Substitutions in a minibinder against a bacterial VOC family protein

The target was a bacterial protein of the VOC family, possibly a single domain of it. Its binding site consisted mainly of strands and loops bearing a mixture of aromatic, aliphatic and charged side chains.

Target sequence: MKLRTDEFLFFSLNLPAARDYYINVLGCSLLGEEDWGFCLLSLPDGARIGLMHPRNWSGWREGESLPEPVLCLRTDDLDTALAQLRERGASCSEPDGQPGQARGCRLTDPDGRTIYLFEDPAEPC

Starting binder, 81 residues: SLSEKEKEYIKRLADLIELKARVMGFNTERLKELVERFKEKLAEDDIEEARKILEEIRENARRQGFFNAESEINYIRKKLR

This is the structural model for those sequences.
């Protein structure tokens, strides 16, 4: 079973300051930025970090604390990963989507957090 | 122009965009329509229309706060120029 990060999604009320911190202090590269309040960063090892203003996140209201970070994972073989995760006692939803197309599912950790797991399509040679 | 293998991969990435939105609980009513139209135009080699639909896909995602497919969208944009 090989799980990789697809993206860590974090929230910030001061997106320019957070973006600058990740770039200048942590050494991330800026992969993309949207003026409505999102930026996509890459750590030197290739891990992706999304930073978003929480007003764009469902269920958040002004004055509330920041939402919990969102962990998205990816694998190249969802059936194998799920079989191994279930053997290890993970709570996994049934896959959504069809083999040979896009597929994904949800995991629930012991604190009740949802973790998203997506299957990568095979790249062309 | 895009090879058939590249078009097939791009179609799978477009499916993944919609699937990510659906699995994460975003509204996919419009997104499903856009992805299907995108795949049709790509299959027809109508690259100009496919690019326009991809921008509609990105705008739909942005309006509802769905950004977990930005790398897929950017990959496709680069391939369609």
């Amino acid at each position: 079973m090989k799980l990789r990060t697809d993206e860590f999604l974090f929230f910030s009320l001061n997106l320019p300051a957070a973006r600058d911190y990740y770039i200048n202090v942590l050494g991330c590269s800026l992969l993309g930025e949207e003026d409505w309040g999102f930026c996509l960063l890459s750590l030197p090892d290739g891990a992706r970090i999304g930073l978003m203003h929480p007003r764009n996140w469902s269920g958040w209201r002004e004055g509330e604390s920041l939402p919990e970070p969102v962990l998205c994972l990816r694998t190249d073989d969802l059936d194998t990963a799920l079989a191994q995760l279930r053997e290890r006692g993970a709570s996994c939803s049934e896959p959504d989507g069809q083999p040979g197309q896009a597929r994904g599912c949800r995991l629930t950790d012991p604190d009740g957090r949802t973790i998203y797991l997506f299957e990568d399509p095979a790249e062309p040679c | 122009s895009l090879s058939e293998k590249e078009k097939e991969y791009i179609k799978r990435l477009a499916d993944l965009i919609e699937l990510k939105a659906r699995v994460m609980g975003f509204n996919t009513e419009r997104l499903k329509e856009l992805v299907e139209r995108f795949k049709e135009k790509l299959a027809e080699d109508d690259i100009e229309e496919a690019r326009k639909i991809l921008e509609e896909i990105r705008e739909n995602a942005r309006r509802q706060g769905f950004f977990n497919a930005e790398s897929e969208i950017n990959y496709i944009r680069k391939k369609l120029r």

All structures and effects described here came from computation, and none was measured experimentally.

In the starting design, binder helix 1 ran from the target's C-terminal tail (P121 to P124) to the strands carrying target Y116 and F118. The loop between binder helices 3 and 4 lay near target W36, F38 and M52. Each variant was made from, and compared with, the running best, initially the starting design.

The first variant combined V to W at position 23 with E to N at position 70 and was predicted to destabilize the complex severely. Binder V23 had nestled among target D96, C105, Y116 and F118, with a backbone hydrogen bond to R106, whereas binder E70 only grazed target L40. The variant could not be placed reliably. Tryptophan may have been too bulky, although the substitutions were not separated.

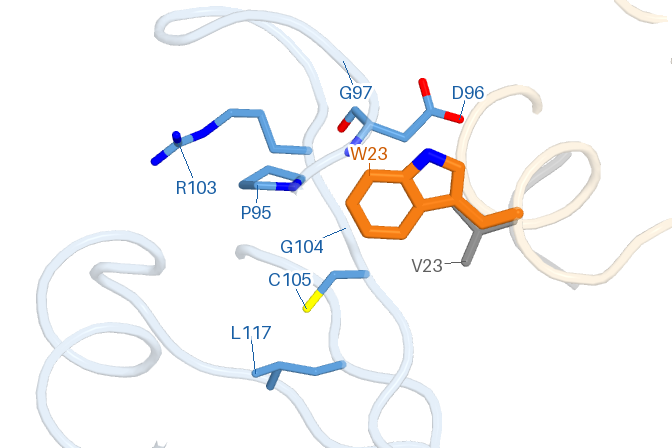
V to W at position 23, with the variant laid onto the earlier pose near target D96, G104 and C105 (old side chain gray, new orange, target residues blue). The close-ups each come from a single predicted structure, whose polar contacts are dashed; only those that persist from model to model count as bonds in the text.

F to R at position 67 was predicted to be deleterious. In the binder's loop, phenylalanine had rested against target W36, F38 and M52. Arginine kept the aromatic neighbours and formed a salt bridge with target E34, but lost M52. The charge pair apparently could not replace a nonpolar ring on this hydrophobic patch.

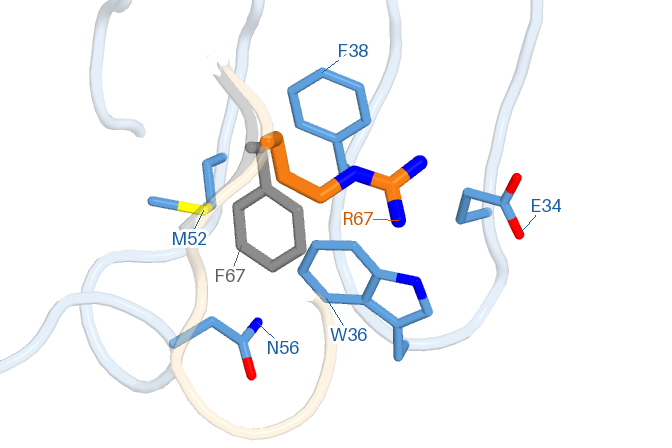
F to R at position 67, beside target E34, W36, F38 and M52.

With Y to K at position 9, the modelled interaction got weaker. The tyrosine, in helix 1, had lain along the target's tail from P121 to P124. Lysine paired with E123 and touched P124 but left P121 and A122. Aromatic rings stack well on proline, and a flexible chain probably covered the tail less effectively.

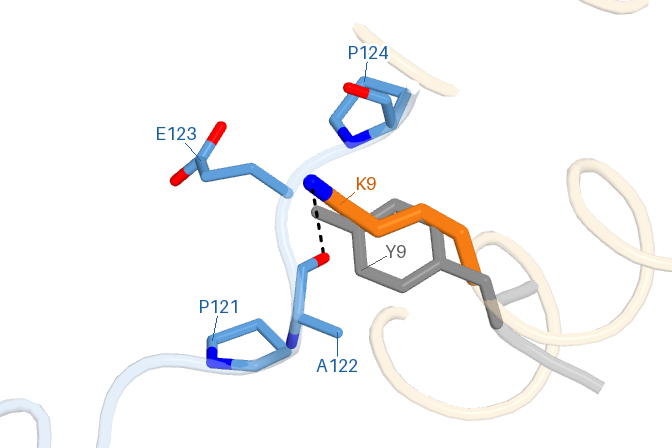
Y to K at position 9, beside target P121 to P124.

Y to R at position 9, together with D to E at position 15, had a strongly negative predicted effect, and no dependable pose emerged. Binder D15 had been only marginally in contact with target Q101 and A102. Losing the tyrosine was a plausible cause, given the lysine result, but the second substitution may have contributed.

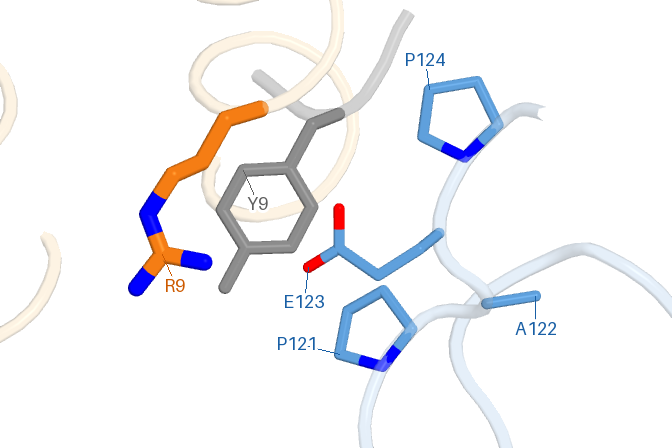
Y to R at position 9, beside target P121 to P124.

The variant with G to Y at position 65 and N to Y at position 68 was expected to be a weaker binder. Both loop residues had hardly reached the target. Binder Y65 now met target N56, and binder Y68 met target L9, W57 and V70. These added contacts did not explain the result, though glycine and asparagine may have permitted a turn that tyrosines strained.

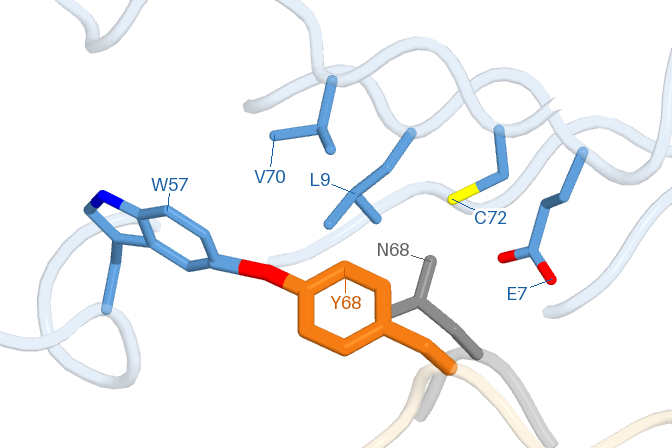
N to Y at position 68, beside target L9, W57 and V70.

L to Y at position 19 was predicted to destabilize the complex. This helix 1 leucine had contacted target D96, A102, R103 and F118. Tyrosine retained them and added hydrogen bonds to D96 and the G104 backbone. However, binder R22 lost its salt bridge to target D96, and binder V23 lost target D96 and Y116, suggesting that the ring crowded its neighbours.

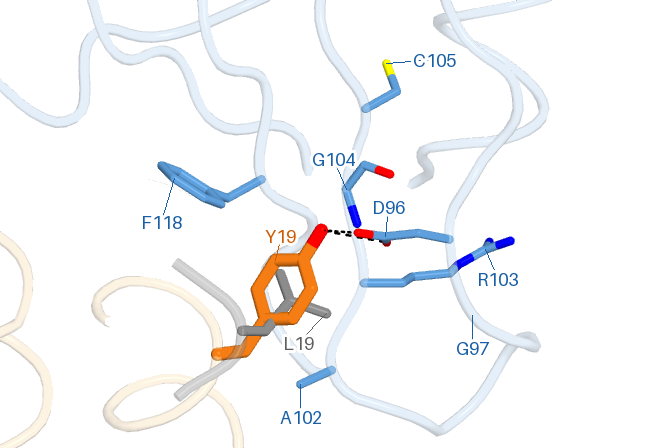
L to Y at position 19, beside target D96, A102, G104 and F118.

The predicted effect of L to F at position 19 was also negative. Phenylalanine extended the leucine's contacts to target G97 and G104, but the R22 salt bridge disappeared again, as did the hydrogen bond from binder R12 to the target's G100 backbone. This pointed to ring bulk, more than the hydroxyl, as the difficulty.

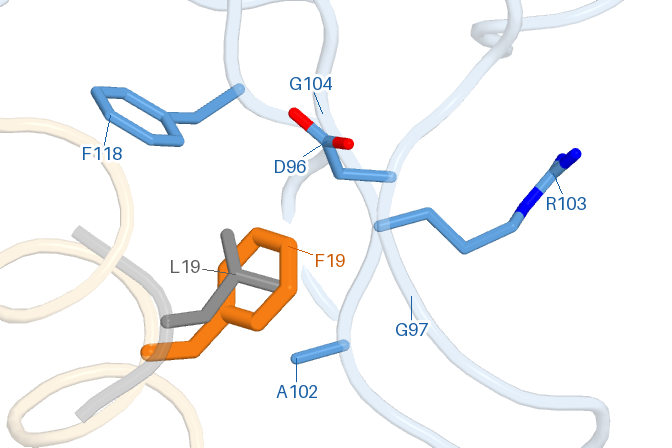
L to F at position 19, beside target D96, G97, G104 and F118.

V to I at position 23 was predicted to be neutral. Isoleucine stayed against target D96, Y116 and F118 and gained side-by-side contact with G104 and R106, while giving up C105 and the backbone hydrogen bond. The site seemed to tolerate a slightly larger branched residue without rewarding it.

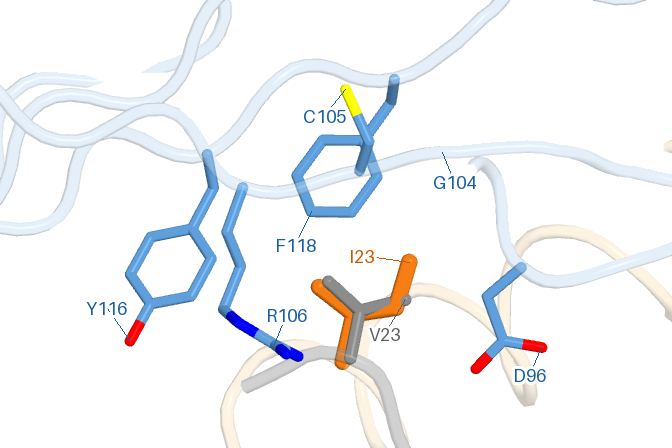
V to I at position 23, beside target D96, G104, Y116 and F118.

V to P at position 23 made the modelled interaction far weaker, leaving no trustworthy pose. Proline lacks the amide hydrogen needed within a helix, so it probably distorted the end of helix 1, where valine had met target Y116 and F118.

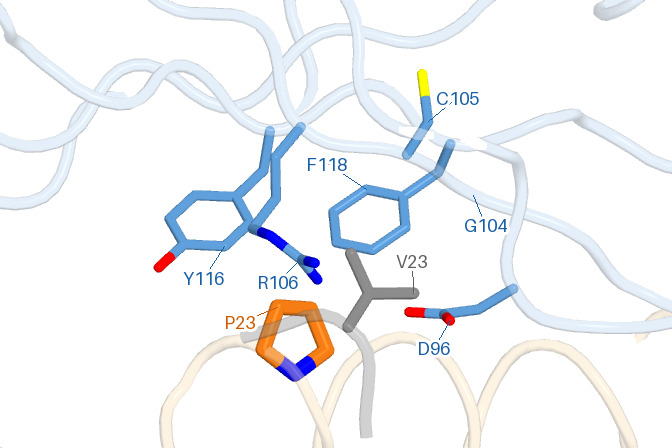
V to P at position 23, beside target R106, Y116 and F118.

Combining R to H at position 12 with V to I at position 23 left the modelled interaction about unchanged. In helix 1, arginine had hydrogen-bonded to the target's G100 backbone, and histidine bonded to the backbone of Q101 and A102 instead, still touching P121. Binder I23 sat much as it had alone. One anchor on this target loop apparently served as well as another.

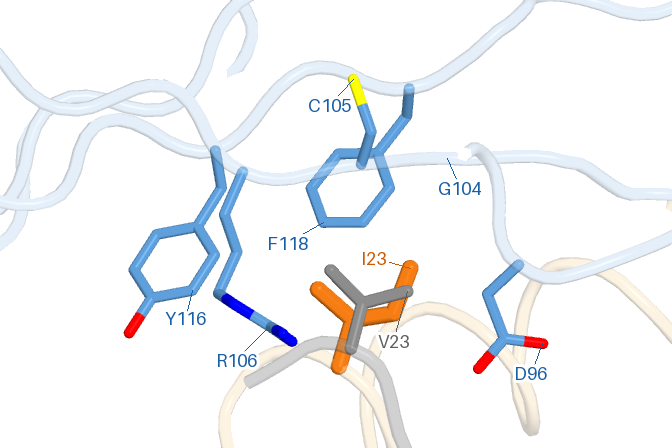
V to I at position 23, beside target D96, Y116 and F118.

For K to Q at position 5, the predicted effect was negligible. Both side chains, near the start of helix 1, merely brushed target P124, so the charge probably mattered little.

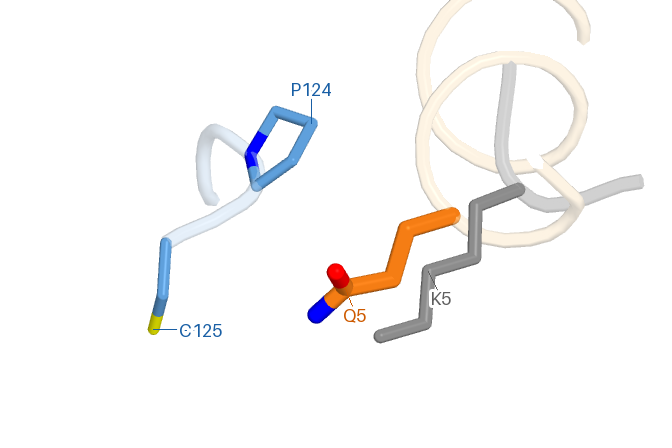
K to Q at position 5, beside target P124 and C125.

F to L at position 67 with E to D at position 72 was predicted to be deleterious, and the pose became uncertain. Leucine offered less surface than phenylalanine to target W36, F38 and M52. In helix 4, aspartate preserved a negative charge that had sat close to target D6. Either substitution could have been responsible.

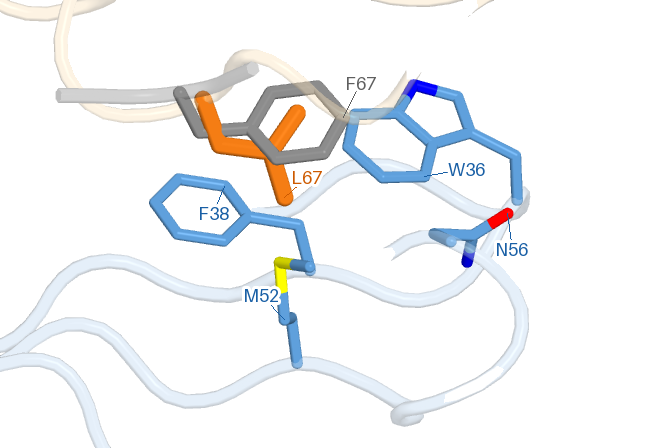
F to L at position 67, beside target W36, F38 and M52.

F to M at position 66 was predicted to stabilize the complex, and this variant became the running best. Neither loop residue made lasting contact with the target, but the adjacent binder F67 gained target C72. The effect was probably indirect, with the more flexible methionine letting the loop settle differently.

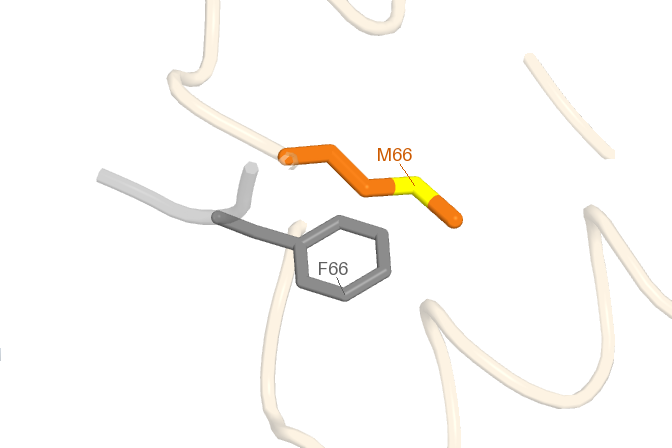
F to M at position 66, with no target residue close enough to draw.

F to Y at position 67 was expected to give a weaker binder. In the running best, the phenylalanine lay among target E7, L9, F38, W57 and C72. Tyrosine kept only a faint contact with E7, and binder R62 lost a backbone hydrogen bond to target W36. Like arginine earlier, the hydroxyl seemed too polar for this largely nonpolar surface.

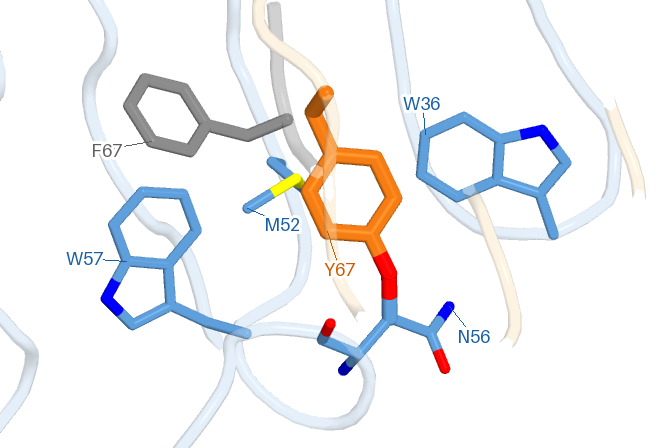
F to Y at position 67, with the old binder laid onto the new pose near target W36, M52 and W57.

The modelled interaction got stronger with L to V at position 19 and E to Q at position 70, and both were carried forward. Valine kept target A102 and R103 but released D96 and F118, while binder R12 gained target Q101 and binder V23 gained target G104. In helix 4, glutamine reached target F38, where glutamate had only skimmed L40. A closer fit of helix 1, the removal of a charge near nonpolar residues, or both could have helped.

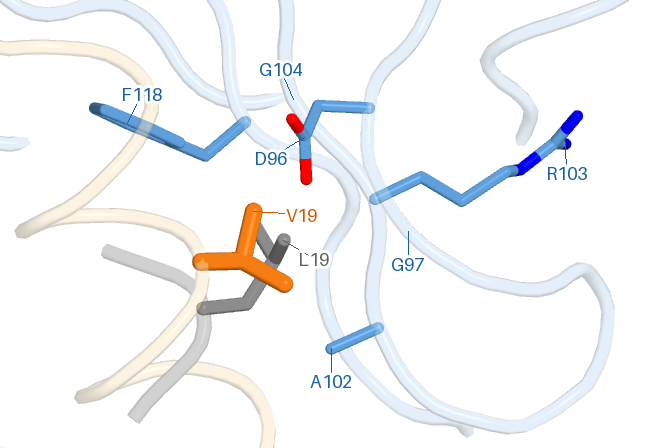
L to V at position 19, beside target D96, A102, R103 and F118.

L to E at position 13 plus R to Q at position 62 was predicted to destabilize the complex. Binder L13 had rested on target P121, and glutamate instead put a negative charge near target D120. Binder R12 also lost target G100 and Q101, and binder V23 lost target Y116. In helix 3, glutamine kept the arginine's contact with target W36. Repulsion at position 13 was thus the likelier cause, though it was not tested alone.

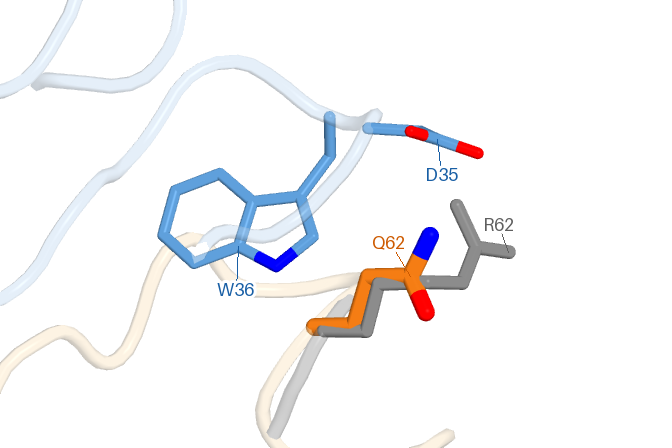
R to Q at position 62, beside target D35 and W36.

R to L at position 58 was predicted to be neutral and was not kept. It removed a salt bridge between helix 3 and target E34, which leucine scarcely touched. That pair may have been too exposed to water to contribute much.

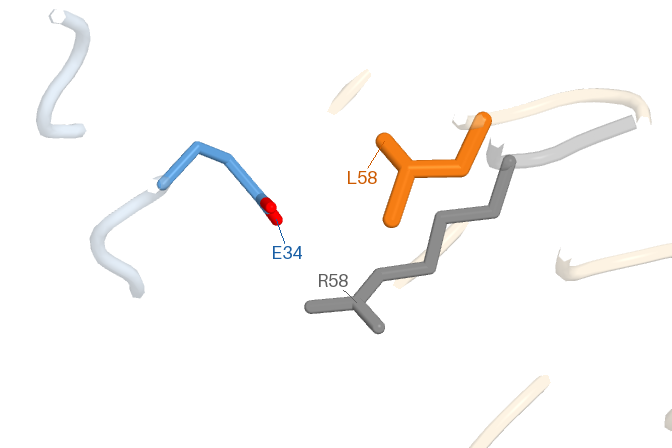
R to L at position 58, beside target E34.

The predicted effect of A to T at position 69 was positive, making this variant the running best. Neither loop residue held a steady target contact. Next door, binder N68 gained a hydrogen bond to target D6 and a backbone hydrogen bond to E7, although binder M24 lost target C72 and binder F67 lost E7. Threonine may have favored a loop shape that presented N68 to the target strand.

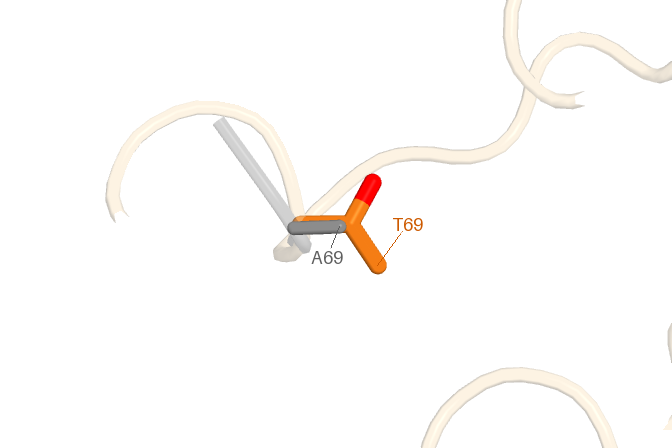
A to T at position 69, with no target residue close enough to draw.

The best design overall carried L to V at position 19, F to M at position 66, A to T at position 69 and E to Q at position 70. It was expected to be a much stronger binder than the starting design, and its interface was modelled with confidence.

Final binder: SLSEKEKEYIKRLADLIEVKARVMGFNTERLKELVERFKEKLAEDDIEEARKILEEIRENARRQGMFNTQSEINYIRKKLR

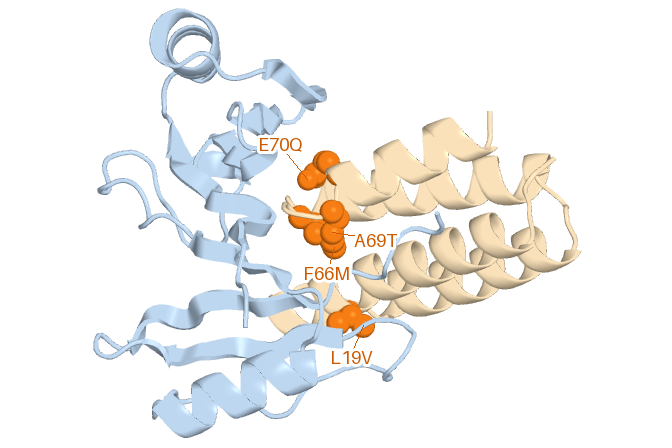
The whole final complex, with the target pale blue, the binder pale orange and the side chains that differ from the start as orange spheres.

Along binder helix 1, the predictions favored an aromatic residue at position 9 and a nonpolar one at 13 against the target's proline-containing tail, and a hydrogen-bond donor at 12 for the loop from G100 to A102. They favored compact aliphatic residues at 19 and 23, beside target A102, Y116 and F118. Binder K20 and R22 paired with target D6 and D96, and binder M24 covered target Y116 and F118, but these were never varied.

In the binder's loop, the predictions favored phenylalanine at 67 for the hydrophobic surface around target F38, M52 and W57, with asparagine at 68 bonding to D6 and E7. Methionine at 66 and threonine at 69 seemed to help indirectly, and neutral glutamine at 70 was favored in combination with V19. Charges at 5 and 58 appeared dispensable. The predictions argued against rings at 19, proline at 23, polar groups at 67 and a basic residue at 9. On the less certain evidence of paired substitutions, they also disfavored tryptophan at 23, an acid at 13 and tyrosines at 65 and 68.